# Mutating a minibinder against a Mucorales HMG box protein

The target is an HMG box domain-containing protein from Mucorales.

Target sequence: MTNTAITNTTDTAKNNDEIQRPMNSFMVFRSEKRDEIASRCPGASYCDISKVIAKWWKELPEEEKEPYRERARIAKIEHANMYK

Starting binder: MSEIDKVINEIYRASNGYADKYPKELSKLIDVIEMIDKGADKREAVKLLNKRKKDFEKAASEEKDEEIKASLIRTVELIKILISLLEEEIANQ

Predicted structure:
């Protein structure tokens, strides 16, 4: 189960609902990039990956952070609606 | 929703106050939380959380911006609570 894409299944959407976390923009970026690094560098450790991702975020131009801010804004609204 | 899930959600929320300045520390903390969410050994998770707690204690002690510092201190408090909840589960096994 590597990255799990559990393929699929849809009702893995329930698992997503139970594990859904109120992510900020860096965490959205991190989640996307961890999958990319894991597929390209299978031997990398978690700690090394986290250091690389943090460096990439700090180096990312502000305008390129904006899509991640929008996704984070939506995720926070959705999480808050689950717990009102 | 479990008390552990509530505390983890609060850790994520507190990170909004420091994530731009401390992304490395945040990423390492989230690595441990994701291991917990995937069912990792609770004793190992507690060991790693104690290490991350020390990371945030150091950041808080050095931080001069009072709002960023408060969010780092809150994160230390939340990590301590998470450790206690995990230790309670270990003791009840």
């Amino acid at each position: 189960m590597t990255n799990t894409a559990i393929t699929n299944t849809t009702d893995t959407a329930k698992n997503n609902d139970e594990i859904q976390r109120p992510m900020n923009s860096f965490m959205v970026f991190r989640s996307e990039k961890r999958d990319e690094i894991a597929s390209r560098c299978p031997g990398a450790s978690y700690c090394d990956i986290s250091k690389v991702i943090a460096k990439w975020w700090k180096e990312l131009p502000e305008e390129e952070k904006e899509p991640y801010r929008e996704r984070a804004r939506i995720a926070k609204i959705e999480h808050a609606n689950m717990y009102k | 929703m479990s008390e552990i899930d509530k505390v983890i959600n609060e850790i994520y929320r507190a990170s909004n106050g420091y994530a731009d300045k401390y992304p490395k520390e945040l990423s390492k903390l989230i690595d441990v939380i994701e291991m917990i969410d995937k069912g990792a050994d609770k004793r190992e998770a507690v060991k790693l959380l104690n290490k991350r707690k020390k990371d945030f204690e150091k950041a808080a002690s050095e931080e001069k911006d009072e709002e960023i510092k408060a969010s780092l201190i809150r994160t230390v408090e939340l990590i301590k609570i998470l450790i206690s909840l995990l230790e309670e589960e270990i003791a009840n096994q």

All structures and binding outcomes described here are computed predictions, not measurements.

Mutant 1. Y12N replaces the binder's Tyr12, which lies in helix 1 against target Arg21, Pro22, Met23 and Met27. Predicted binding decreases relative to the starting design, our first reference. The mutant has no reliable placement on the target, probably because a small amide cannot cover the surface that the aromatic ring does.

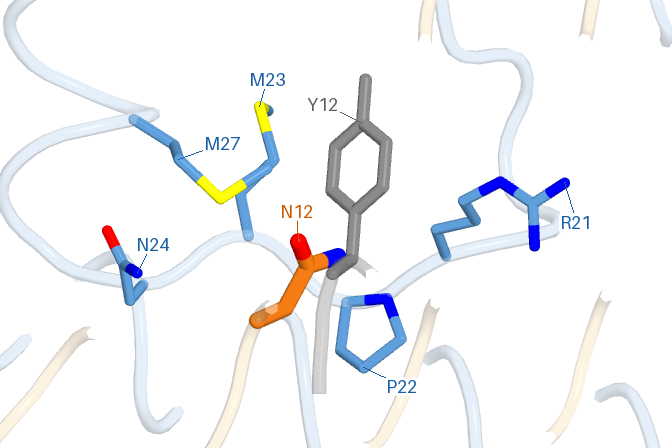
Y12N near target Arg21, Pro22, Met23 and Met27, with the old side chain gray, the new one orange and the target's residues blue. These views use one predicted model apiece and draw its polar contacts as dashes; the text goes by what most predictions agree on, which may be fewer bonds.

Mutant 2. N9D+Y12F+K28A changes Tyr12 along with Asn9, which hydrogen-bonds to target Arg21 and touches Pro22, and Lys28, which grazes target Ser50. Predicted affinity falls far below the reference, and the binding geometry becomes uncertain. Losing the tyrosine hydroxyl may matter, but the three effects cannot be separated.

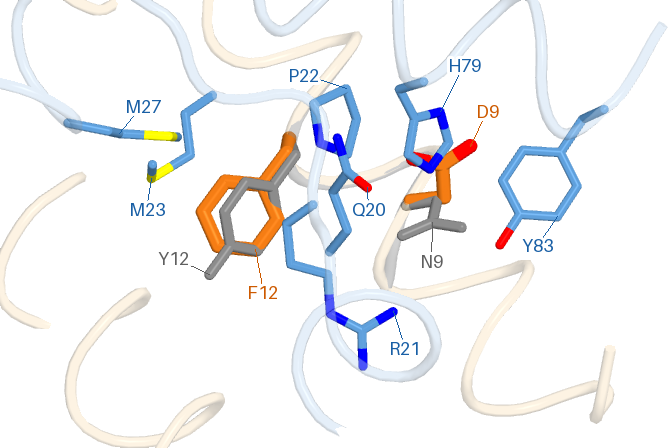
Y12F and N9D, laid onto the reference pose, near target Arg21, Pro22, Met27 and His79.

Mutant 3. E34M replaces Glu34 in the binder's helix 2, a salt-bridge partner of target Arg30 and Arg34. The modelled hold on the target is looser, and no dependable complex emerges. Methionine offers length but no charge, so the arginines presumably miss their counterion.

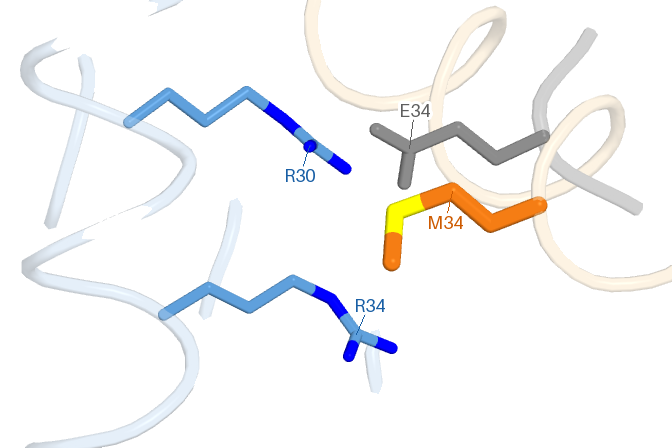
E34M beside target Arg30 and Arg34.

Mutant 4. N9S+S27R+I30V alters Asn9 and two helix 2 residues. Ser27 touches target Phe26 and hydrogen-bonds to Arg30 and Ser50, while Ile30 rests on target Met27 and Arg30. The result is a much weaker predicted binder that cannot be placed reliably. An arginine crowded beside target Arg30 is one plausible cause, though the other mutations may contribute.

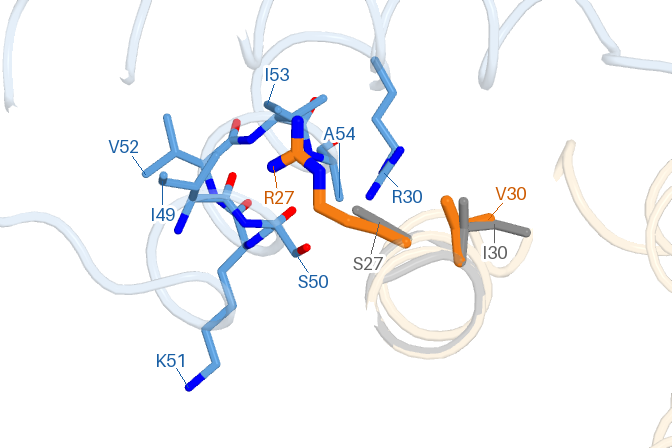
S27R and I30V, laid onto the reference pose, near target Arg30, Ser50 and Ala54.

Mutant 5. E34S puts a short, polar side chain in place of the glutamate that pairs with target Arg30 and Arg34. Predicted binding drops sharply, leaving the pose in doubt. Taken with E34M, this suggests that the site needs negative charge, and that neither length nor polarity alone will do.

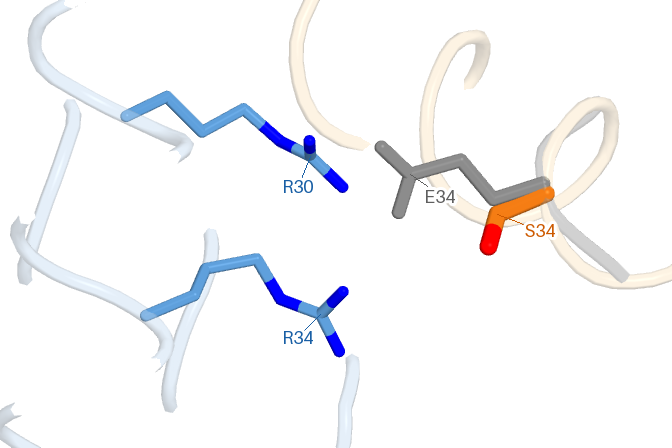
E34S, laid onto the reference pose, beside target Arg30 and Arg34.

Mutant 6. S27M replaces only the serine that sits against target Phe26, Arg30 and Ser50. Computed affinity declines steeply, with no trustworthy binding arrangement. Methionine lacks the hydroxyl for serine's hydrogen bonds and is probably too large for the space.

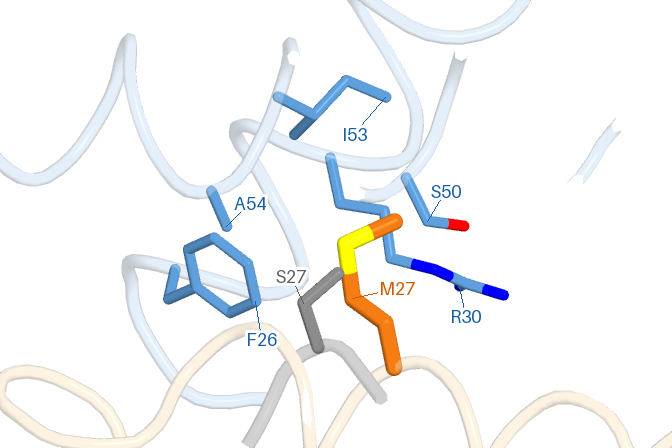
S27M among target Phe26, Arg30, Ser50 and Ala54.

Mutant 7. K24E reverses the charge of Lys24, which lies in helix 2 against target Lys51. The predicted hold is much firmer, and this mutant becomes the reference. Glu24 still touches Lys51, so the contacts alone explain little. The likely benefit is electrostatic, since an acid now sits where two positive charges were neighbors.

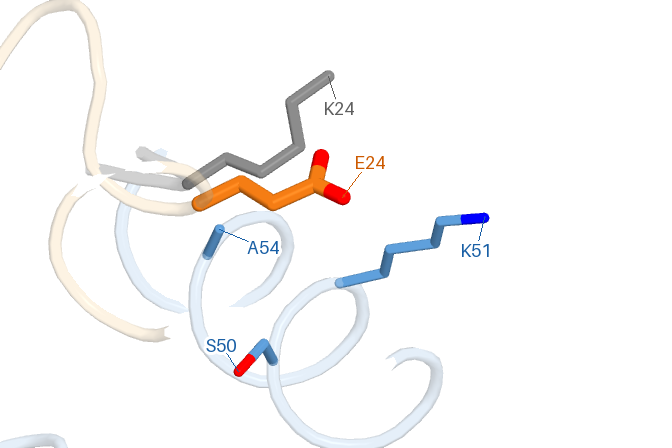
K24E near target Ser50, Lys51 and Ala54.

Mutant 8. Y12F+K21L+E34R changes Tyr12, the loop residue Lys21, which brushes target Lys58, and Glu34, here paired with target Arg30. These mutations leave a far weaker predicted binder with no settled pose. Given the earlier single mutations at position 34, a positive charge facing the target's arginines is a strong suspect, although it is not tested alone.

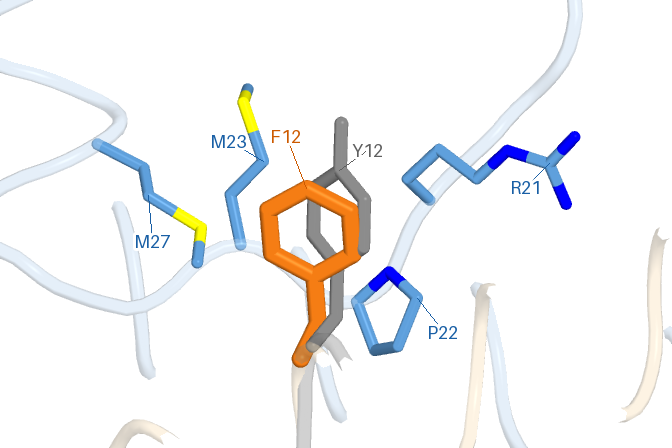
Y12F, laid onto the reference pose, near target Arg21, Pro22, Met23 and Met27.

Mutant 9. N16D+A19Q+E24D alters Asn16, which lightly touches target Asn24 and Lys76, Ala19, which grazes target Asn24, and Glu24, which rests on target Lys51. Predicted binding decreases. This happens even though Asp16 forms a salt bridge with Lys76 and Gln19 hydrogen-bonds to target Asn24, Ser25 and the Phe26 backbone. The binder's Asp20 also gains salt bridges with target Lys65 and Arg69, but comes close to the like-charged Glu62. That repulsion, or the shorter Asp24 hardly reaching Lys51, may outweigh the gains.

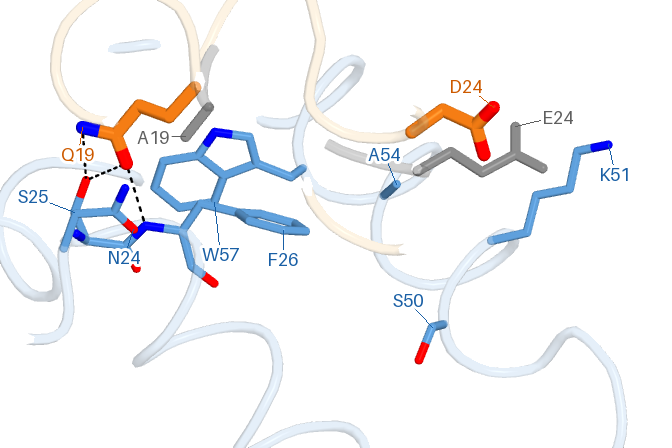
A19Q and E24D near target Asn24, Ser25, Phe26 and Lys51.

Mutant 10. N16D+I30L+D31N changes Asn16, Ile30 on target Met27 and Arg30, and Asp31, which forms a salt bridge with target Arg30 and a hydrogen bond with Ser50. Predicted affinity improves, so all three mutations join K24E in the reference. Asp16 pairs with target Lys76 and hydrogen-bonds to Asn24, and Leu30 keeps the isoleucine's contacts. Asn31 hydrogen-bonds to Arg30 and Ser50 and touches target Tyr46. The new charge pair may help, but no single mutation can be credited.

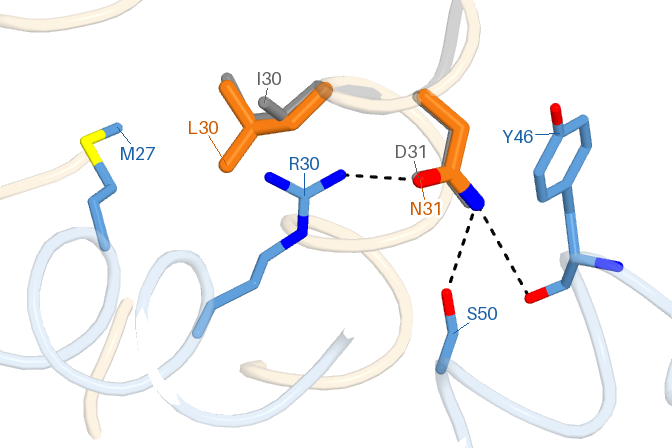
D31N and I30L near target Met27, Arg30, Tyr46 and Ser50.

Mutant 11. N9K+L30E+E34I replaces Asn9, now hydrogen-bonded to target Arg21 and His79, Leu30 on target Met27 and Arg30, and Glu34 at the arginine pair. The modelled hold is much looser, and the placement is unreliable. Each mutation could hurt: a lysine arrives near Arg21, a nonpolar contact becomes charged, and position 34 loses its acid.

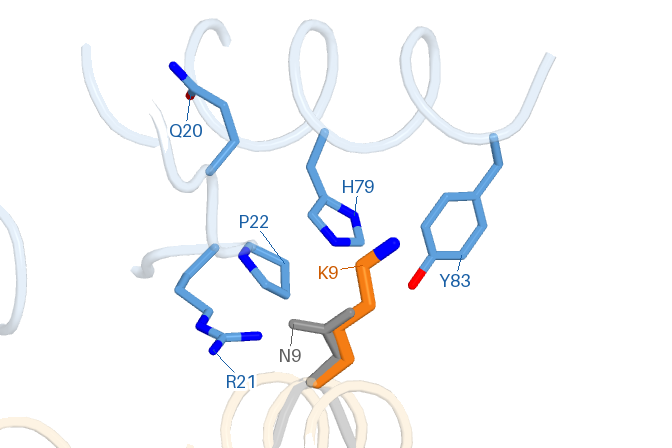
N9K, laid onto the reference pose, near target Arg21, Pro22 and His79.

Mutant 12. D16Y+S27T+N31R changes Asp16, the partner of target Asn24 and Lys76, together with Ser27 and Asn31, which both hydrogen-bond to target Arg30 and Ser50. The binder is predicted to be much weaker, with no convincing complex. Losing the Lys76 salt bridge, crowding position 27 and adding positive charge near Arg30 are all possible causes.

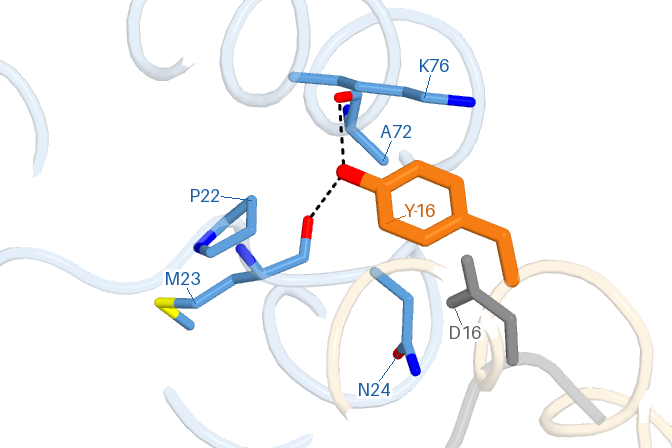
D16Y near target Pro22, Asn24 and Lys76.

Mutant 13. E24D+L26Y+L30V alters Glu24, which touches target Ser50 and Lys51, Leu26, which lies on target Phe26 and Met27, and Leu30 beside it. Computed binding decreases greatly, and the pose is unresolved. Enlarging one leucine while shrinking the other may spoil the fit around Met27, and the shorter acid could add to the cost.

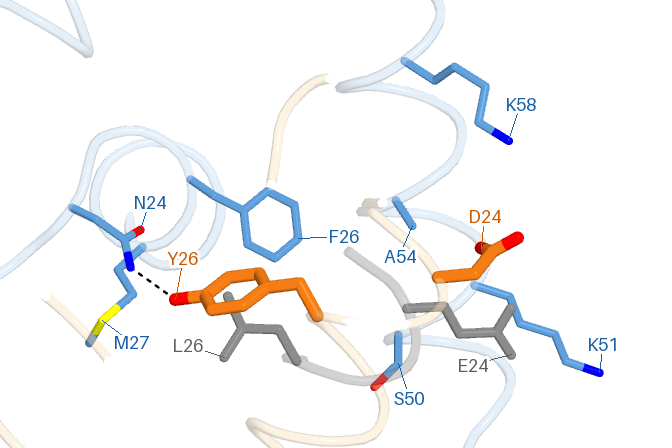
L26Y and E24D near target Phe26, Met27 and Lys51.

Mutant 14. D5E+N9D+K28R changes Asp5, a salt-bridge partner of target Arg21, Asn9, which contacts target Arg21, Pro22 and His79, and Lys28, now against target Cys47. Predicted affinity rises, and the reference takes on all three mutations. Glu5 keeps the Arg21 salt bridge, Asp9 hydrogen-bonds to His79, and Arg28 pairs with target Asp48. That pair may offset Glu24 moving near Asp48, as well as the lost Asp16 bond to Asn24 and Asn31 contact with Tyr46. N9D also appears in mutant 2, so that outcome cannot be taken as a verdict on aspartate here.

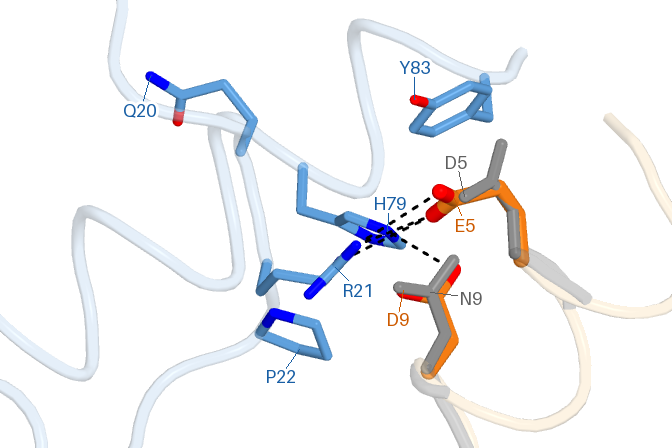
N9D and D5E near target Arg21, Pro22, His79 and Tyr83.

Mutant 15. L26M replaces the leucine resting on target Phe26 and Met27. The predicted hold is looser than the reference's. The methionine keeps both contacts and also reaches target Asn24, so the contacts do not explain the decline. Leucine's compact, branched shape may simply fit better.

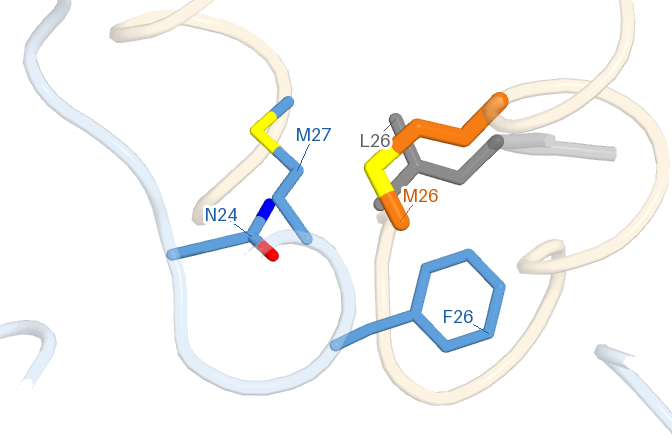
L26M near target Asn24, Phe26 and Met27.

Mutant 16. I8V+L30K+D37E changes Ile8 on target Arg21, Leu30 on target Met27 and Arg30, and Asp37, which touches target Ile19 and pairs with Arg21. The mutant is a far weaker predicted binder. Val8 and Glu37 still meet Arg21, but Lys30 brings positive charge close to Arg30. The binder shifts, losing the Glu5 salt bridge and the packing of Asp9 on target His79 and Tyr12 on target Met23. Repulsion at position 30 is a plausible trigger, though it is not isolated.

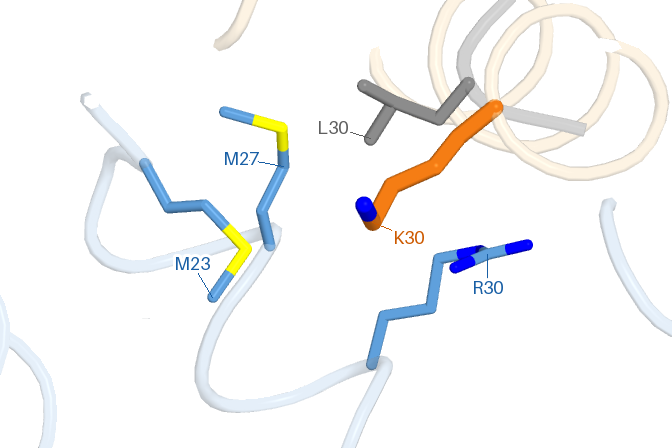
L30K near target Met23, Met27 and Arg30.

Mutant 17. D16H+P23M+E24F replaces Asp16 and Glu24, the salt-bridge partners of target Lys76 and Lys51, and Pro23, which sits against target Phe26, Ala54 and Lys58. Predicted binding decreases sharply. His16 hydrogen-bonds to the backbone of target Pro22, Met23 adds a contact with target Trp57, and Phe24 lies on target Asp48, Ser50 and Lys51. Both lysine salt bridges are gone, as is the one from Arg28 to Asp48, and the added packing apparently does not compensate.

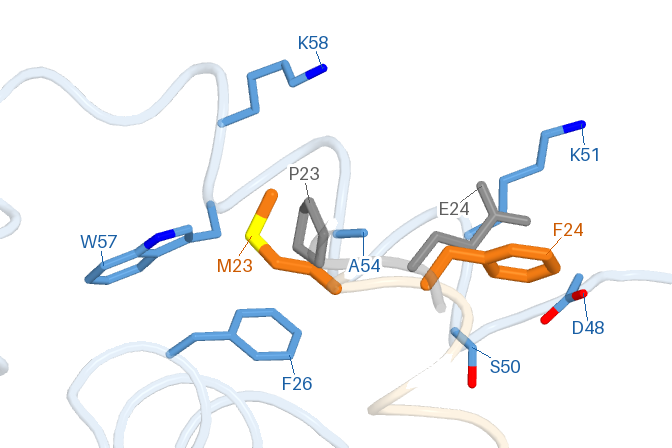
P23M and E24F near target Phe26, Asp48, Lys51 and Trp57.

Mutant 18. K21A trims the binder's loop lysine, which only brushes target Lys58. Predicted affinity is about the same, so the reference stays. Ala21 remains just as marginal a contact, suggesting that this side chain contributes little.

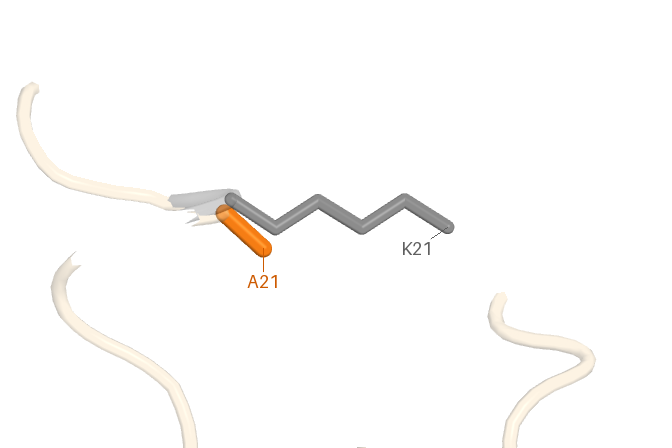
K21A, with no target residue close enough to be drawn.

The best design is mutant 14, which carries D5E+N9D+N16D+K24E+K28R+I30L+D31N. It is predicted to bind far better than the start, and its interface is modelled with confidence.

Final binder: MSEIEKVIDEIYRASDGYADKYPEELSRLLNVIEMIDKGADKREAVKLLNKRKKDFEKAASEEKDEEIKASLIRTVELIKILISLLEEEIANQ

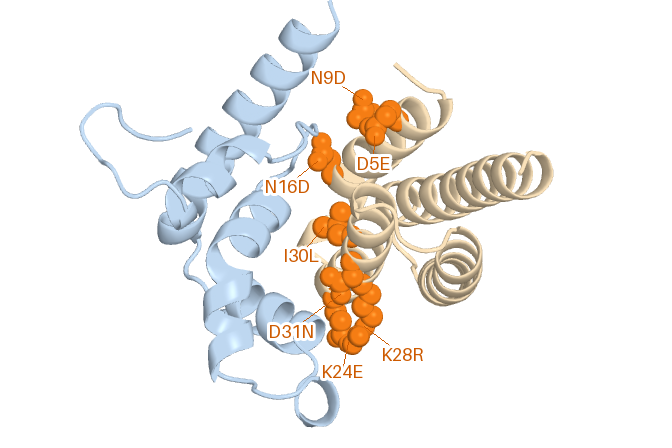
The final complex, with the target pale blue, the binder pale orange and the side chains that differ from the start as orange spheres.

The predictions favor a binder that meets this target's basic residues with acids. The clearest cases, each supported by single mutations, are Glu34 facing target Arg30 and Arg34, and Glu24 facing target Lys51. The best design also pairs Glu5 and Asp37 with target Arg21, Asp16 with target Lys76 and Arg28 with target Asp48, while Asp9 hydrogen-bonds to target His79. These contacts are not tested individually.

Shape appears to matter alongside charge. The predictions favor the binder's aromatic Tyr12 over the target's Arg21 to Met23 stretch and Met27, and leucines at positions 26 and 30 around target Phe26, Met27 and Arg30. Position 27 seems to need a small hydrogen-bonding side chain, serine, which shares target Arg30 and Ser50 with Asn31. Position 21 tolerates alanine.

The predictions argue against removing the acid at position 34, shrinking Tyr12, enlarging Ser27 or exchanging Leu26 for methionine. With less certainty, they also disfavor shortening Glu24, putting a charge at position 30, adding positive charge near target Arg30, and trading salt bridges for extra packing.